Biochemist: The target is a tetratricopeptide repeat protein from Fischerella thermalis, with the sequence MNRGIAYYRQGKYDLAIADYNQTLSINSKSVDAYINRGIAYRRQGKYKLAIADYHRAISFTNTTCHTAFYQNKSDHT

The starting nanobody is QVKLQESGGGLVQPGESLTLSCAVSVRTPGDLLVGWYRQAPGKQREMVASILSDGYTSYLDSVKGRFTVSRDNTKNTVKLQMNSLKPEDTAIYYCNALLIYLGGGDNYWGQGTQVTVSS

Predicted starting complex, target first:
């Protein structure tokens, strides 16, 4: 992911997206990777893909009834 | 930090309209995606409509042409105009905000407002 952010800052959005895709292949629930990929898609004018990534990120950051719920019974962190 | 408060829910007859309002209090300026989600009893929460800071809107297919999301930046509100309401639109409607920045983002939810369309 850090290399993907460096590519993004250079305007190399396809390379950034490829690195974010690799992060997501390792952790399919990475909120930061979805948000960063959405930012890159938005810079490419691919608004539908950006919105999909943002909503995917929202789905993983949500309440105790969300994806985090199945792992967080005792500490509420 | 972002704070959200929904209003405008209620009980209506099929074919009627409602306007939901989300007051958005933003302590830190930034790129913000504001959206409306809904959850009916026994169903998964679903995105209904969203609006980006530059005005790009997105809609659930089943509400296109009936619902309109808009933003009033001078009043820090996001509104959902719901026309031609149907019983299947019955749900708790939540305002959501995602604060977006390179490296990640922060996600915020309102408390929800009930919309009931009688059958």
């Amino acid at each position: 992911m850090n290399r993907g952010i460096a590519y993004y800052r250079q305007g190399k959005y396809d390379l950034a997206i490829a690195d974010y895709n690799q992060t997501l292949s390792i952790n399919s629930k990475s909120v930061d990777a979805y948000i960063n990929r959405g930012i890159a898609y938005r810079r490419q004018g691919k608004y539908k893909l950006a919105i999909a990534d943002y909503h995917r990120a929202i789905s993983f950051t949500n309440t105790t009834c969300h994806t985090a719920f199945y792992q967080n019974k005792s500490d509420h962190t | 930090q972002v704070k959200l408060q929904e209003s405008g829910g209620g009980l209506v007859q099929p074919g009627e309209s409602l306007t939901l309002s989300c007051a958005v209090s933003v302590r830190t300026p930034g790129d913000l995606l504001v959206g409306w989600y809904r959850q009916a009893p026994g169903k998964q929460r679903e995105m209904v409509a969203s609006i980006l800071s530059d005005g790009y809107t997105s809609y659930l297919d089943s509400v296109k042409g009936r619902f309109t999301v808009s933003r009033d930046n001078t009043k820090n509100t996001v509104k959902l105009q719901m026309n031609s309401l149907k019983p299947e639109d019955t749900a708790i409607y939540y305002c959501n905000a995602l604060l977006i920045y390179l490296g990640g983002g922060d996600n915020y939810w309102g408390q929800g407002t009930q919309v009931t369309v009688s059958s």

We have no binding measurements, so every structure and effect here is a prediction.

Numbering sequentially along each chain, the binder's Leu102, in CDR3, packs against the target's Ile5, Tyr8 and Arg9. Would L102F make a stronger or weaker binder?

Structural biologist: Weaker, by prediction. Phenylalanine keeps all three partners, though a distant hydrogen bond from the binder's Arg45 to the target's His66 disappears. A rigid ring may suit this helical surface less well, but the contacts don't establish that.

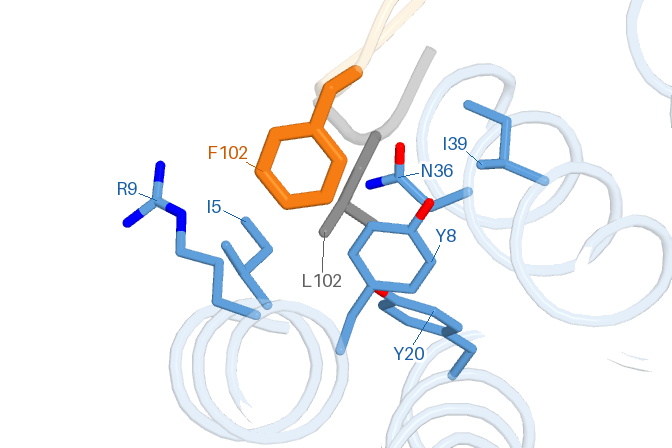
L102F beside the target's Ile5, Tyr8 and Arg9, with the old side chain gray, the new one orange and target residues blue. Here and below, any dashes link polar atoms that lie close in one sampled model; a bond that most other predictions lack is treated as absent in the text.

Biochemist: Nearby in CDR3, Tyr101 grazes the target's Ile35, Asn36 and Ile39, and Gly105 grazes Asp32 and Ile35. How does Y101R/L102I/G105A alter recognition?

Structural biologist: Predicted recognition worsens. Arg101 stays peripheral, Ile102 trades the target's Arg9 for Asn36 and Ile39, and Ala105 packs on Ile35. Meanwhile the binder's Asn96, Leu98 and Asn107 each lose packing. The loop may be displaced, but no single replacement can be blamed.

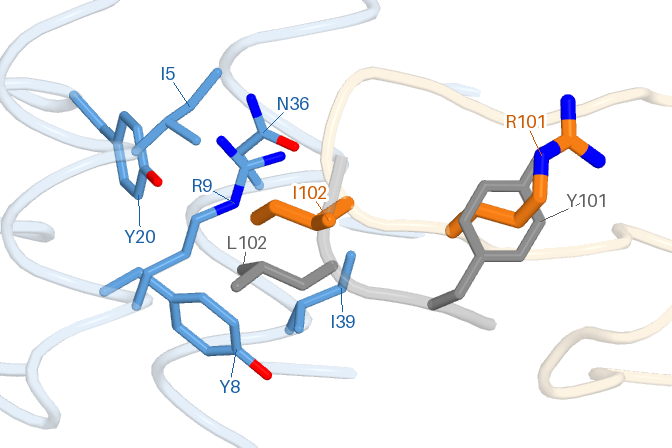
L102I and Y101R near the target's Ile5, Tyr8, Asn36 and Ile39.

Biochemist: The binder's Asn96 and Asn107 both lie against the target's Ile58. Asn107 also packs on and hydrogen-bonds to Thr61, and Gly103 makes a backbone hydrogen bond with the target's Asn36. Is binding diminished in N96D/G103L/N107H?

Structural biologist: Yes, predicted binding is greatly diminished. Leu103 keeps that backbone bond and reaches the target's Ile5, but Asp96 nearly leaves Ile58 and His107 loses Thr61. A charge beside a hydrophobic side chain could be costly, though this variant doesn't isolate it.

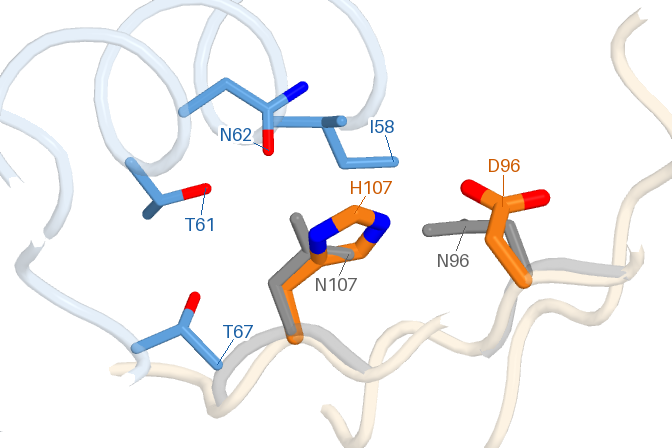
N107H and N96D near the target's Ile58 and Thr61, with the old binder laid onto the new pose.

Biochemist: What happens if we go with L102Y, replacing the leucine that rests on the target's Ile5, Tyr8 and Arg9?

Structural biologist: Modelled binding gets weaker. Tyrosine holds Ile5 and Tyr8 but loses Arg9. With phenylalanine also falling short, this site seems to prefer an aliphatic side chain to a ring.

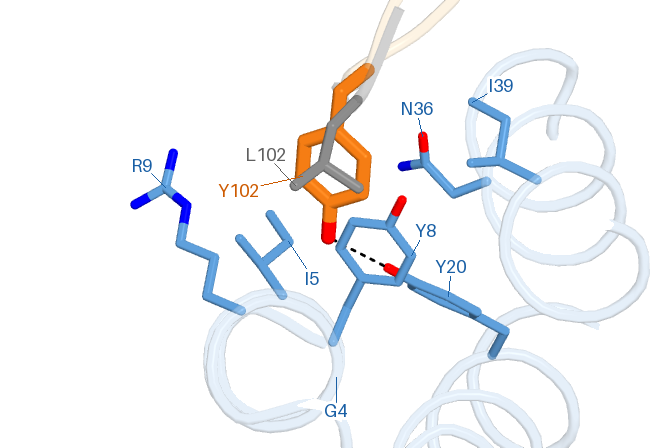
L102Y beside the target's Ile5, Tyr8 and Arg9.

Biochemist: The binder's Gly103 offers only its backbone bond to the target's Asn36. Would you call G103E stronger or weaker?

Structural biologist: I'd expect it to be weaker. Glutamate keeps the bond, packs on the target's Ile5 and forms a salt bridge with Arg9. Elsewhere, the binder's Ser53 and Arg45 lose hydrogen bonds to the target's Arg42 and His66. An exposed salt bridge may be worth too little to offset that.

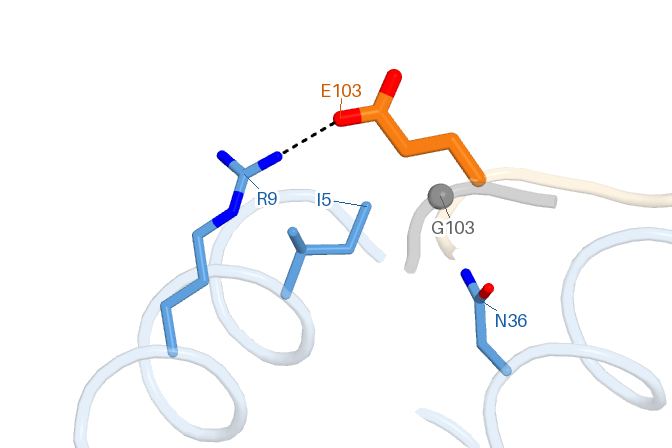
G103E with the target's Ile5, Arg9 and Asn36.

Biochemist: How does L102A alter recognition, given the leucine's packing on the target's Ile5, Tyr8 and Arg9?

Structural biologist: It worsens in the prediction. Alanine only brushes the target's Arg9 and Asn36. A methyl group is presumably too short to cover Ile5 and Tyr8.

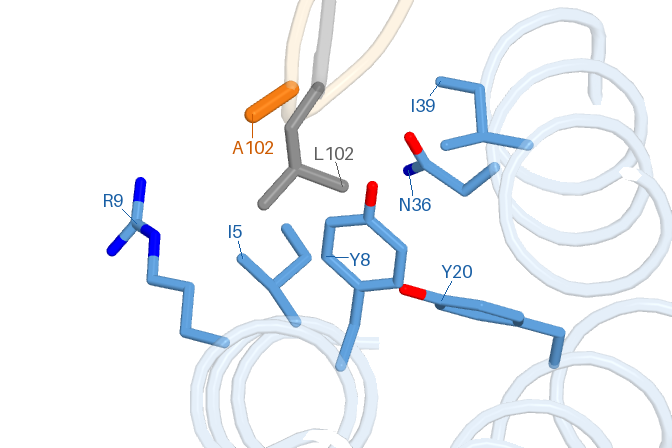
L102A near the target's Ile5, Tyr8, Arg9 and Asn36.

Biochemist: Leu98, also in CDR3, packs against the target's Ile35, Tyr54 and Ile58. Is binding diminished with L98S?

Structural biologist: Yes, sharply, according to the model. Serine makes only glancing contact with the target's Ile58 and Phe69. A small polar side chain probably leaves this hydrophobic patch unfilled.

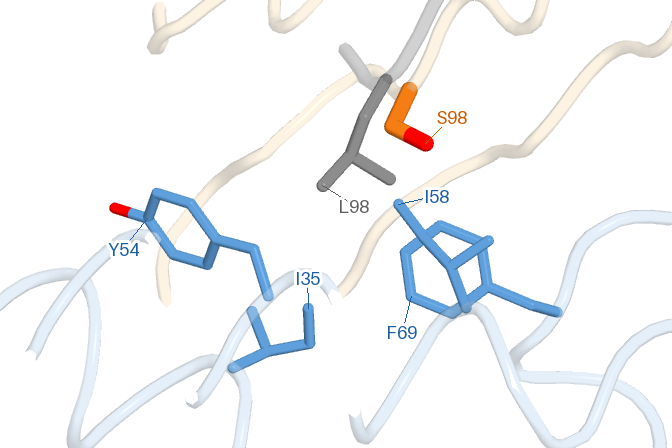
L98S with the target's Ile35, Tyr54, Ile58 and Phe69.

Biochemist: The binder's Ser58, in CDR2, hardly reaches the target's Ile51. What happens with S58K?

Structural biologist: Nothing really; predicted binding is roughly unchanged. Lysine packs on Ile51, but the binder's Leu52 and Tyr37 lose packing on the target's Tyr47 and His55. Gains and losses may cancel, and the starting sequence remains the working design.

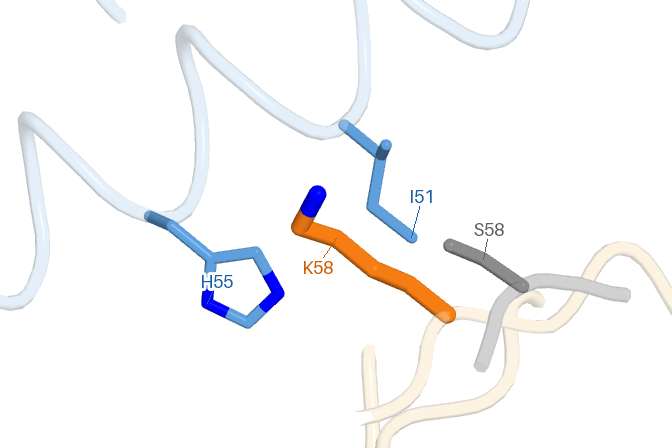
S58K beside the target's Ile51 and His55.

Biochemist: Leu52, in CDR2, sits among the target's Arg42, Tyr47, Ile51 and Tyr54. In CDR3, Leu102 covers Ile5, Tyr8 and Arg9, and Gly104 skims Asp32, Ile35 and Asn36. Would L52W/L102V/G104D be stronger or weaker?

Structural biologist: Far weaker, by prediction. The binder finds no reliable placement, so I can't describe new contacts. Tryptophan might crowd its site, or aspartate might repel the target's Asp32, but both are guesses.

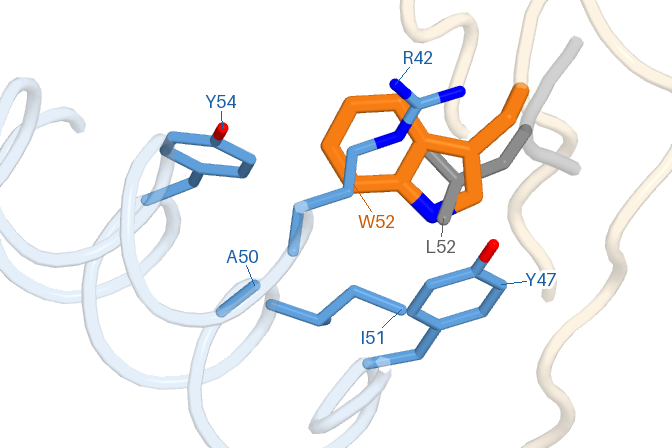
L52W with the target's Arg42, Tyr47, Ile51 and Tyr54.

Biochemist: Take Y101R/L102I/N107A. The binder's Tyr101 is peripheral, Leu102 contacts the target's Ile5, Tyr8 and Arg9, and Asn107 contacts Ile58 and Thr61. How does recognition change?

Structural biologist: Predicted recognition improves, and this becomes the working design. Arg101 still makes little contact, Ile102 spans the target's Ile5, Tyr8, Asn36 and Ile39, and Ala107 packs on Thr61 without the old hydrogen bond. The same replacements at 101 and 102 fared worse alongside G105A, so keeping Gly105, gaining Ala107, or both seems to matter.

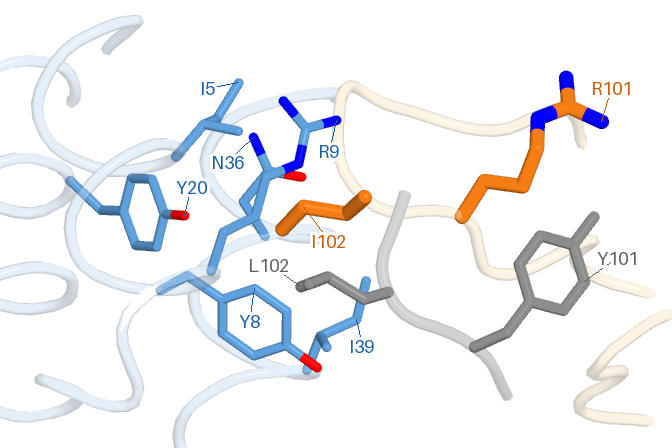
L102I and Y101R with the target's Ile5, Tyr8, Asn36 and Ile39.

Biochemist: In that design, Leu52 still occupies the target's Arg42, Tyr47, Ile51 and Tyr54 site, Asn96 rests on Ile58, and Ile102 has the four partners you named. Is binding diminished in L52I/N96D/I102R?

Structural biologist: Yes, computed binding drops steeply, and the binder shifts. Ile52 loses the target's Tyr47, Asp96 scarcely meets Ile58, and Arg102 only grazes Ile39. All three sites lose packing, so each could contribute.

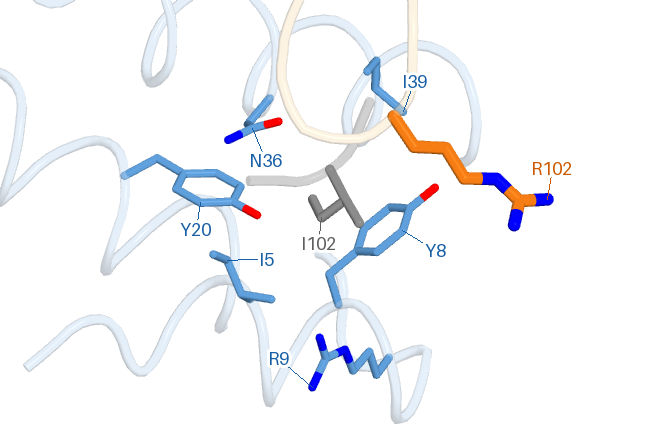
I102R near the target's Ile5, Tyr8, Asn36 and Ile39.

Biochemist: What happens with L52R alone, where the leucine touches the target's Arg42, Tyr47, Ile51 and Tyr54?

Structural biologist: Predicted binding gets much weaker. Arginine keeps only Arg42 and Tyr54, and puts its positive charge close to that of Arg42. The binder moves, and its Ser53 and Asp54 lose hydrogen bonds to Arg42 and Tyr47. Repulsion and lost hydrophobic packing are the likely causes.

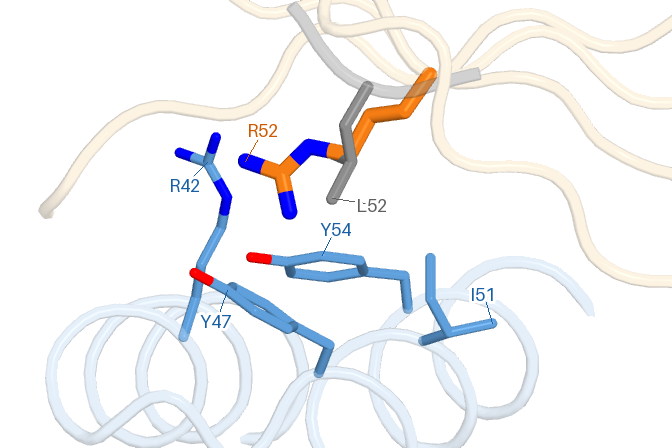
L52R among the target's Arg42, Tyr47, Ile51 and Tyr54.

Biochemist: Leu33 in CDR1 packs on the target's Tyr54, Tyr56 in CDR2 on Tyr47 and Ile51, and Ile100 in CDR3 on Ile39 and Tyr54. Is L33N/Y56T/I100M stronger or weaker?

Structural biologist: Much weaker in the model, with an altered pose. Asn33 and Thr56 retain only faint contact, while Met100 exchanges the target's Ile39 for Ile35. Uncovering the target's tyrosines probably hurts, though I can't separate the replacements.

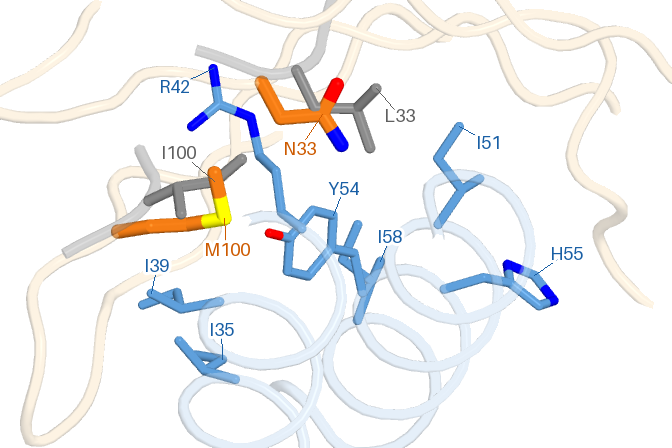
I100M and L33N near the target's Ile35, Ile39 and Tyr54.

Biochemist: How does L98W/G103N/A107T alter recognition? The binder's Leu98 meets the target's Ile35, Tyr54 and Ile58, Gly103 bonds to Asn36, and Ala107 touches Thr61.

Structural biologist: Predicted recognition worsens greatly. Trp98 keeps the same partners, Asn103 adds a bond to the target's Asn36, and Thr107 moves to Tyr70. But the binder is repositioned, and its framework Tyr37 loses the target's His55. Tryptophan's bulk might be responsible, though it isn't tested alone.

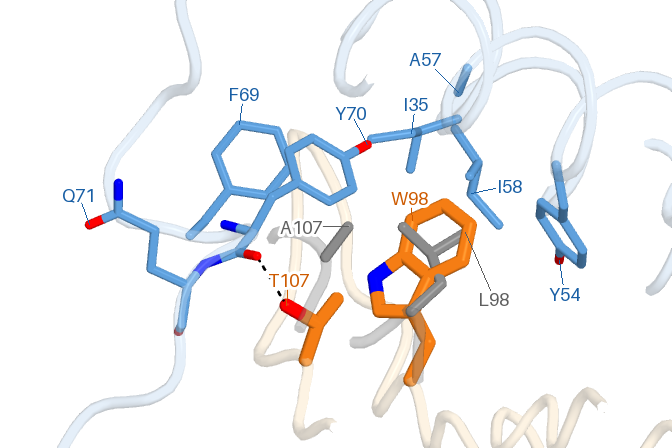
L98W and A107T near the target's Ile35, Tyr54, Ile58 and Tyr70.

Biochemist: Is binding diminished if G103R replaces the glycine whose backbone bonds to the target's Asn36?

Structural biologist: No, predicted binding is enhanced, and Arg103 joins the working design. It hydrogen-bonds to the target's Asn2 and packs on Ile5, while the binder's Ile102 now supplies a backbone bond to Asn36. Glutamate also reached Ile5, in the starting design, so the benefit may lie in arginine's longer reach to Asn2.

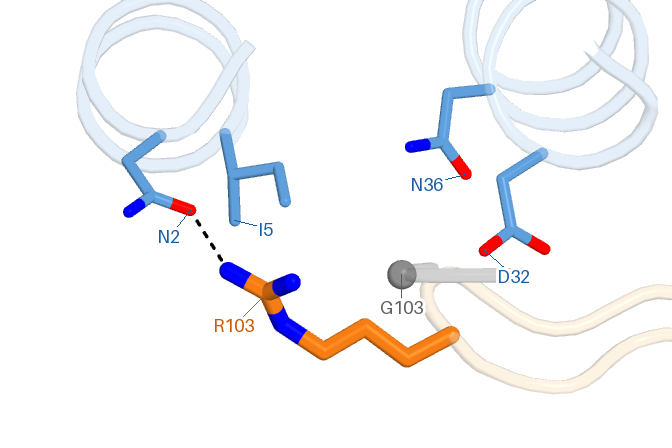
G103R with the target's Asn2, Ile5, Asp32 and Asn36.

Biochemist: The binder's Asp31, in CDR1, forms a salt bridge with the target's Arg42. What happens with D31M?

Structural biologist: Binding is expected to weaken greatly. Methionine finds no stable contact, the binder's Leu52 and Ser53 lose Arg42, and its Arg103 loses Asn2. The aspartate probably holds Arg42 in place for its other partners.

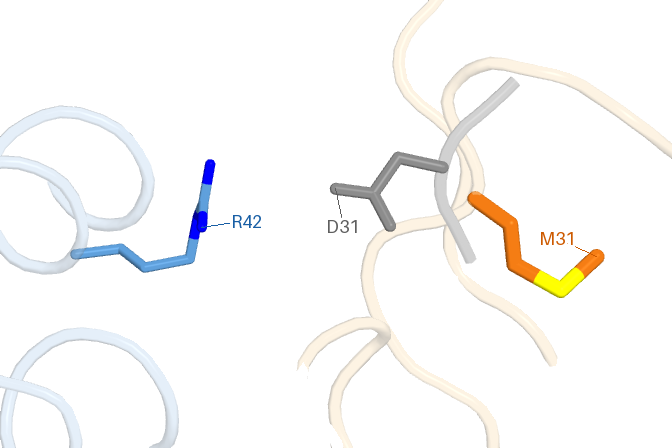
D31M near the target's Arg42.

Biochemist: The binder's Ile102 packs on the target's Ile5, Tyr8, Asn36 and Ile39. Would reverting it with I102L be stronger or weaker?

Structural biologist: Neither; the prediction is comparable, and isoleucine stays. Leucine packs on only Tyr8 and Ile39 but keeps the backbone bond to Asn36. Either isomer seems adequate, which suggests L102I was not the main source of the earlier gain.

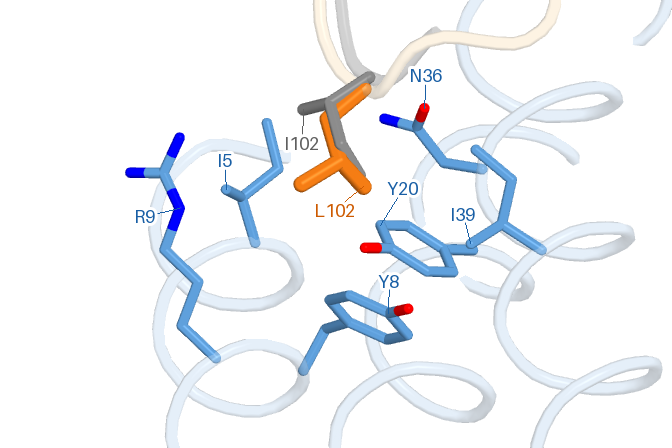
I102L beside the target's Tyr8, Asn36 and Ile39.

Biochemist: How does L98I alter recognition at the target's Ile35, Tyr54 and Ile58, where the leucine sits?

Structural biologist: It worsens markedly in the model. Isoleucine keeps all three partners, while the binder's Asp54 and Tyr94 lose packing on the target's Tyr47 and Phe69. Those contacts hardly explain so large a drop. Branching next to the backbone may be a poor fit here.

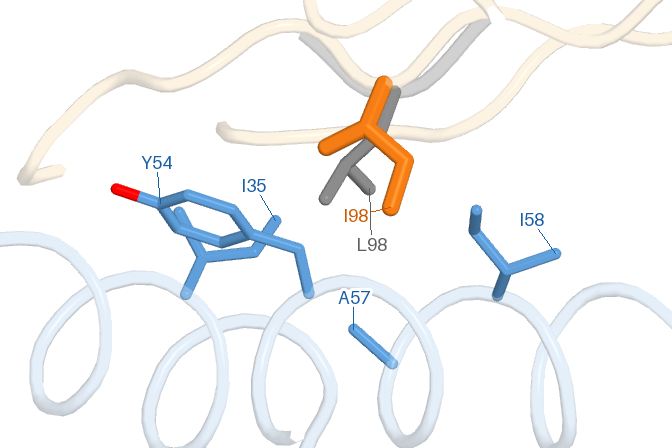
L98I with the target's Ile35, Tyr54 and Ile58.

Biochemist: Which design comes out best overall?

Structural biologist: The one carrying Y101R/L102I/G103R/N107A, which is predicted to bind better than the start and has a confidently modelled interface. Its sequence is QVKLQESGGGLVQPGESLTLSCAVSVRTPGDLLVGWYRQAPGKQREMVASILSDGYTSYLDSVKGRFTVSRDNTKNTVKLQMNSLKPEDTAIYYCNALLIRIRGGDAYWGQGTQVTVSS

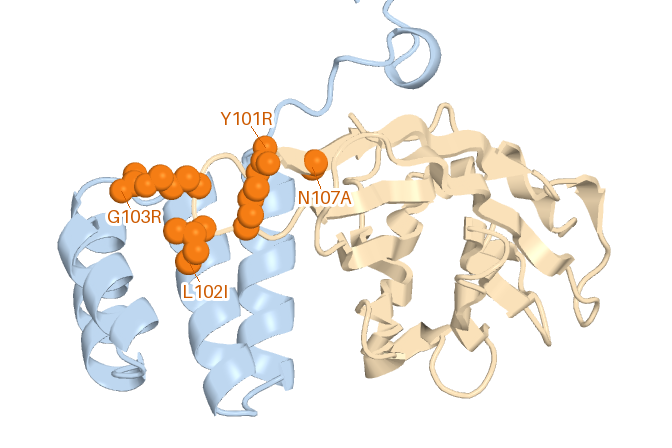
The whole final complex, with the target pale blue, the binder pale orange and side chains that differ from the start as orange spheres.

Biochemist: So what does this target want from a binder?

Structural biologist: The predictions favor close hydrophobic packing around the target's Tyr54, with leucine at binder positions 52 and 98, supported by Leu33, Tyr56 and Ile100. They favor acidic partners for the target's Arg42, especially the binder's Asp31, with Asp54 alongside. The binder's Tyr37 and Ser50 hydrogen-bond to the target's His55.

In CDR3, they favor leucine or isoleucine at 102 and arginine at 103, reaching the target's Asn2. Alanine at 107 and arginine at 101 are supported only in combination.

They disfavor positive charge at 52, loss of the acid at 31, serine or even isoleucine at 98, rings or alanine at 102, and glutamate at 103. Aspartate at 96 is suspect, though it never appears alone.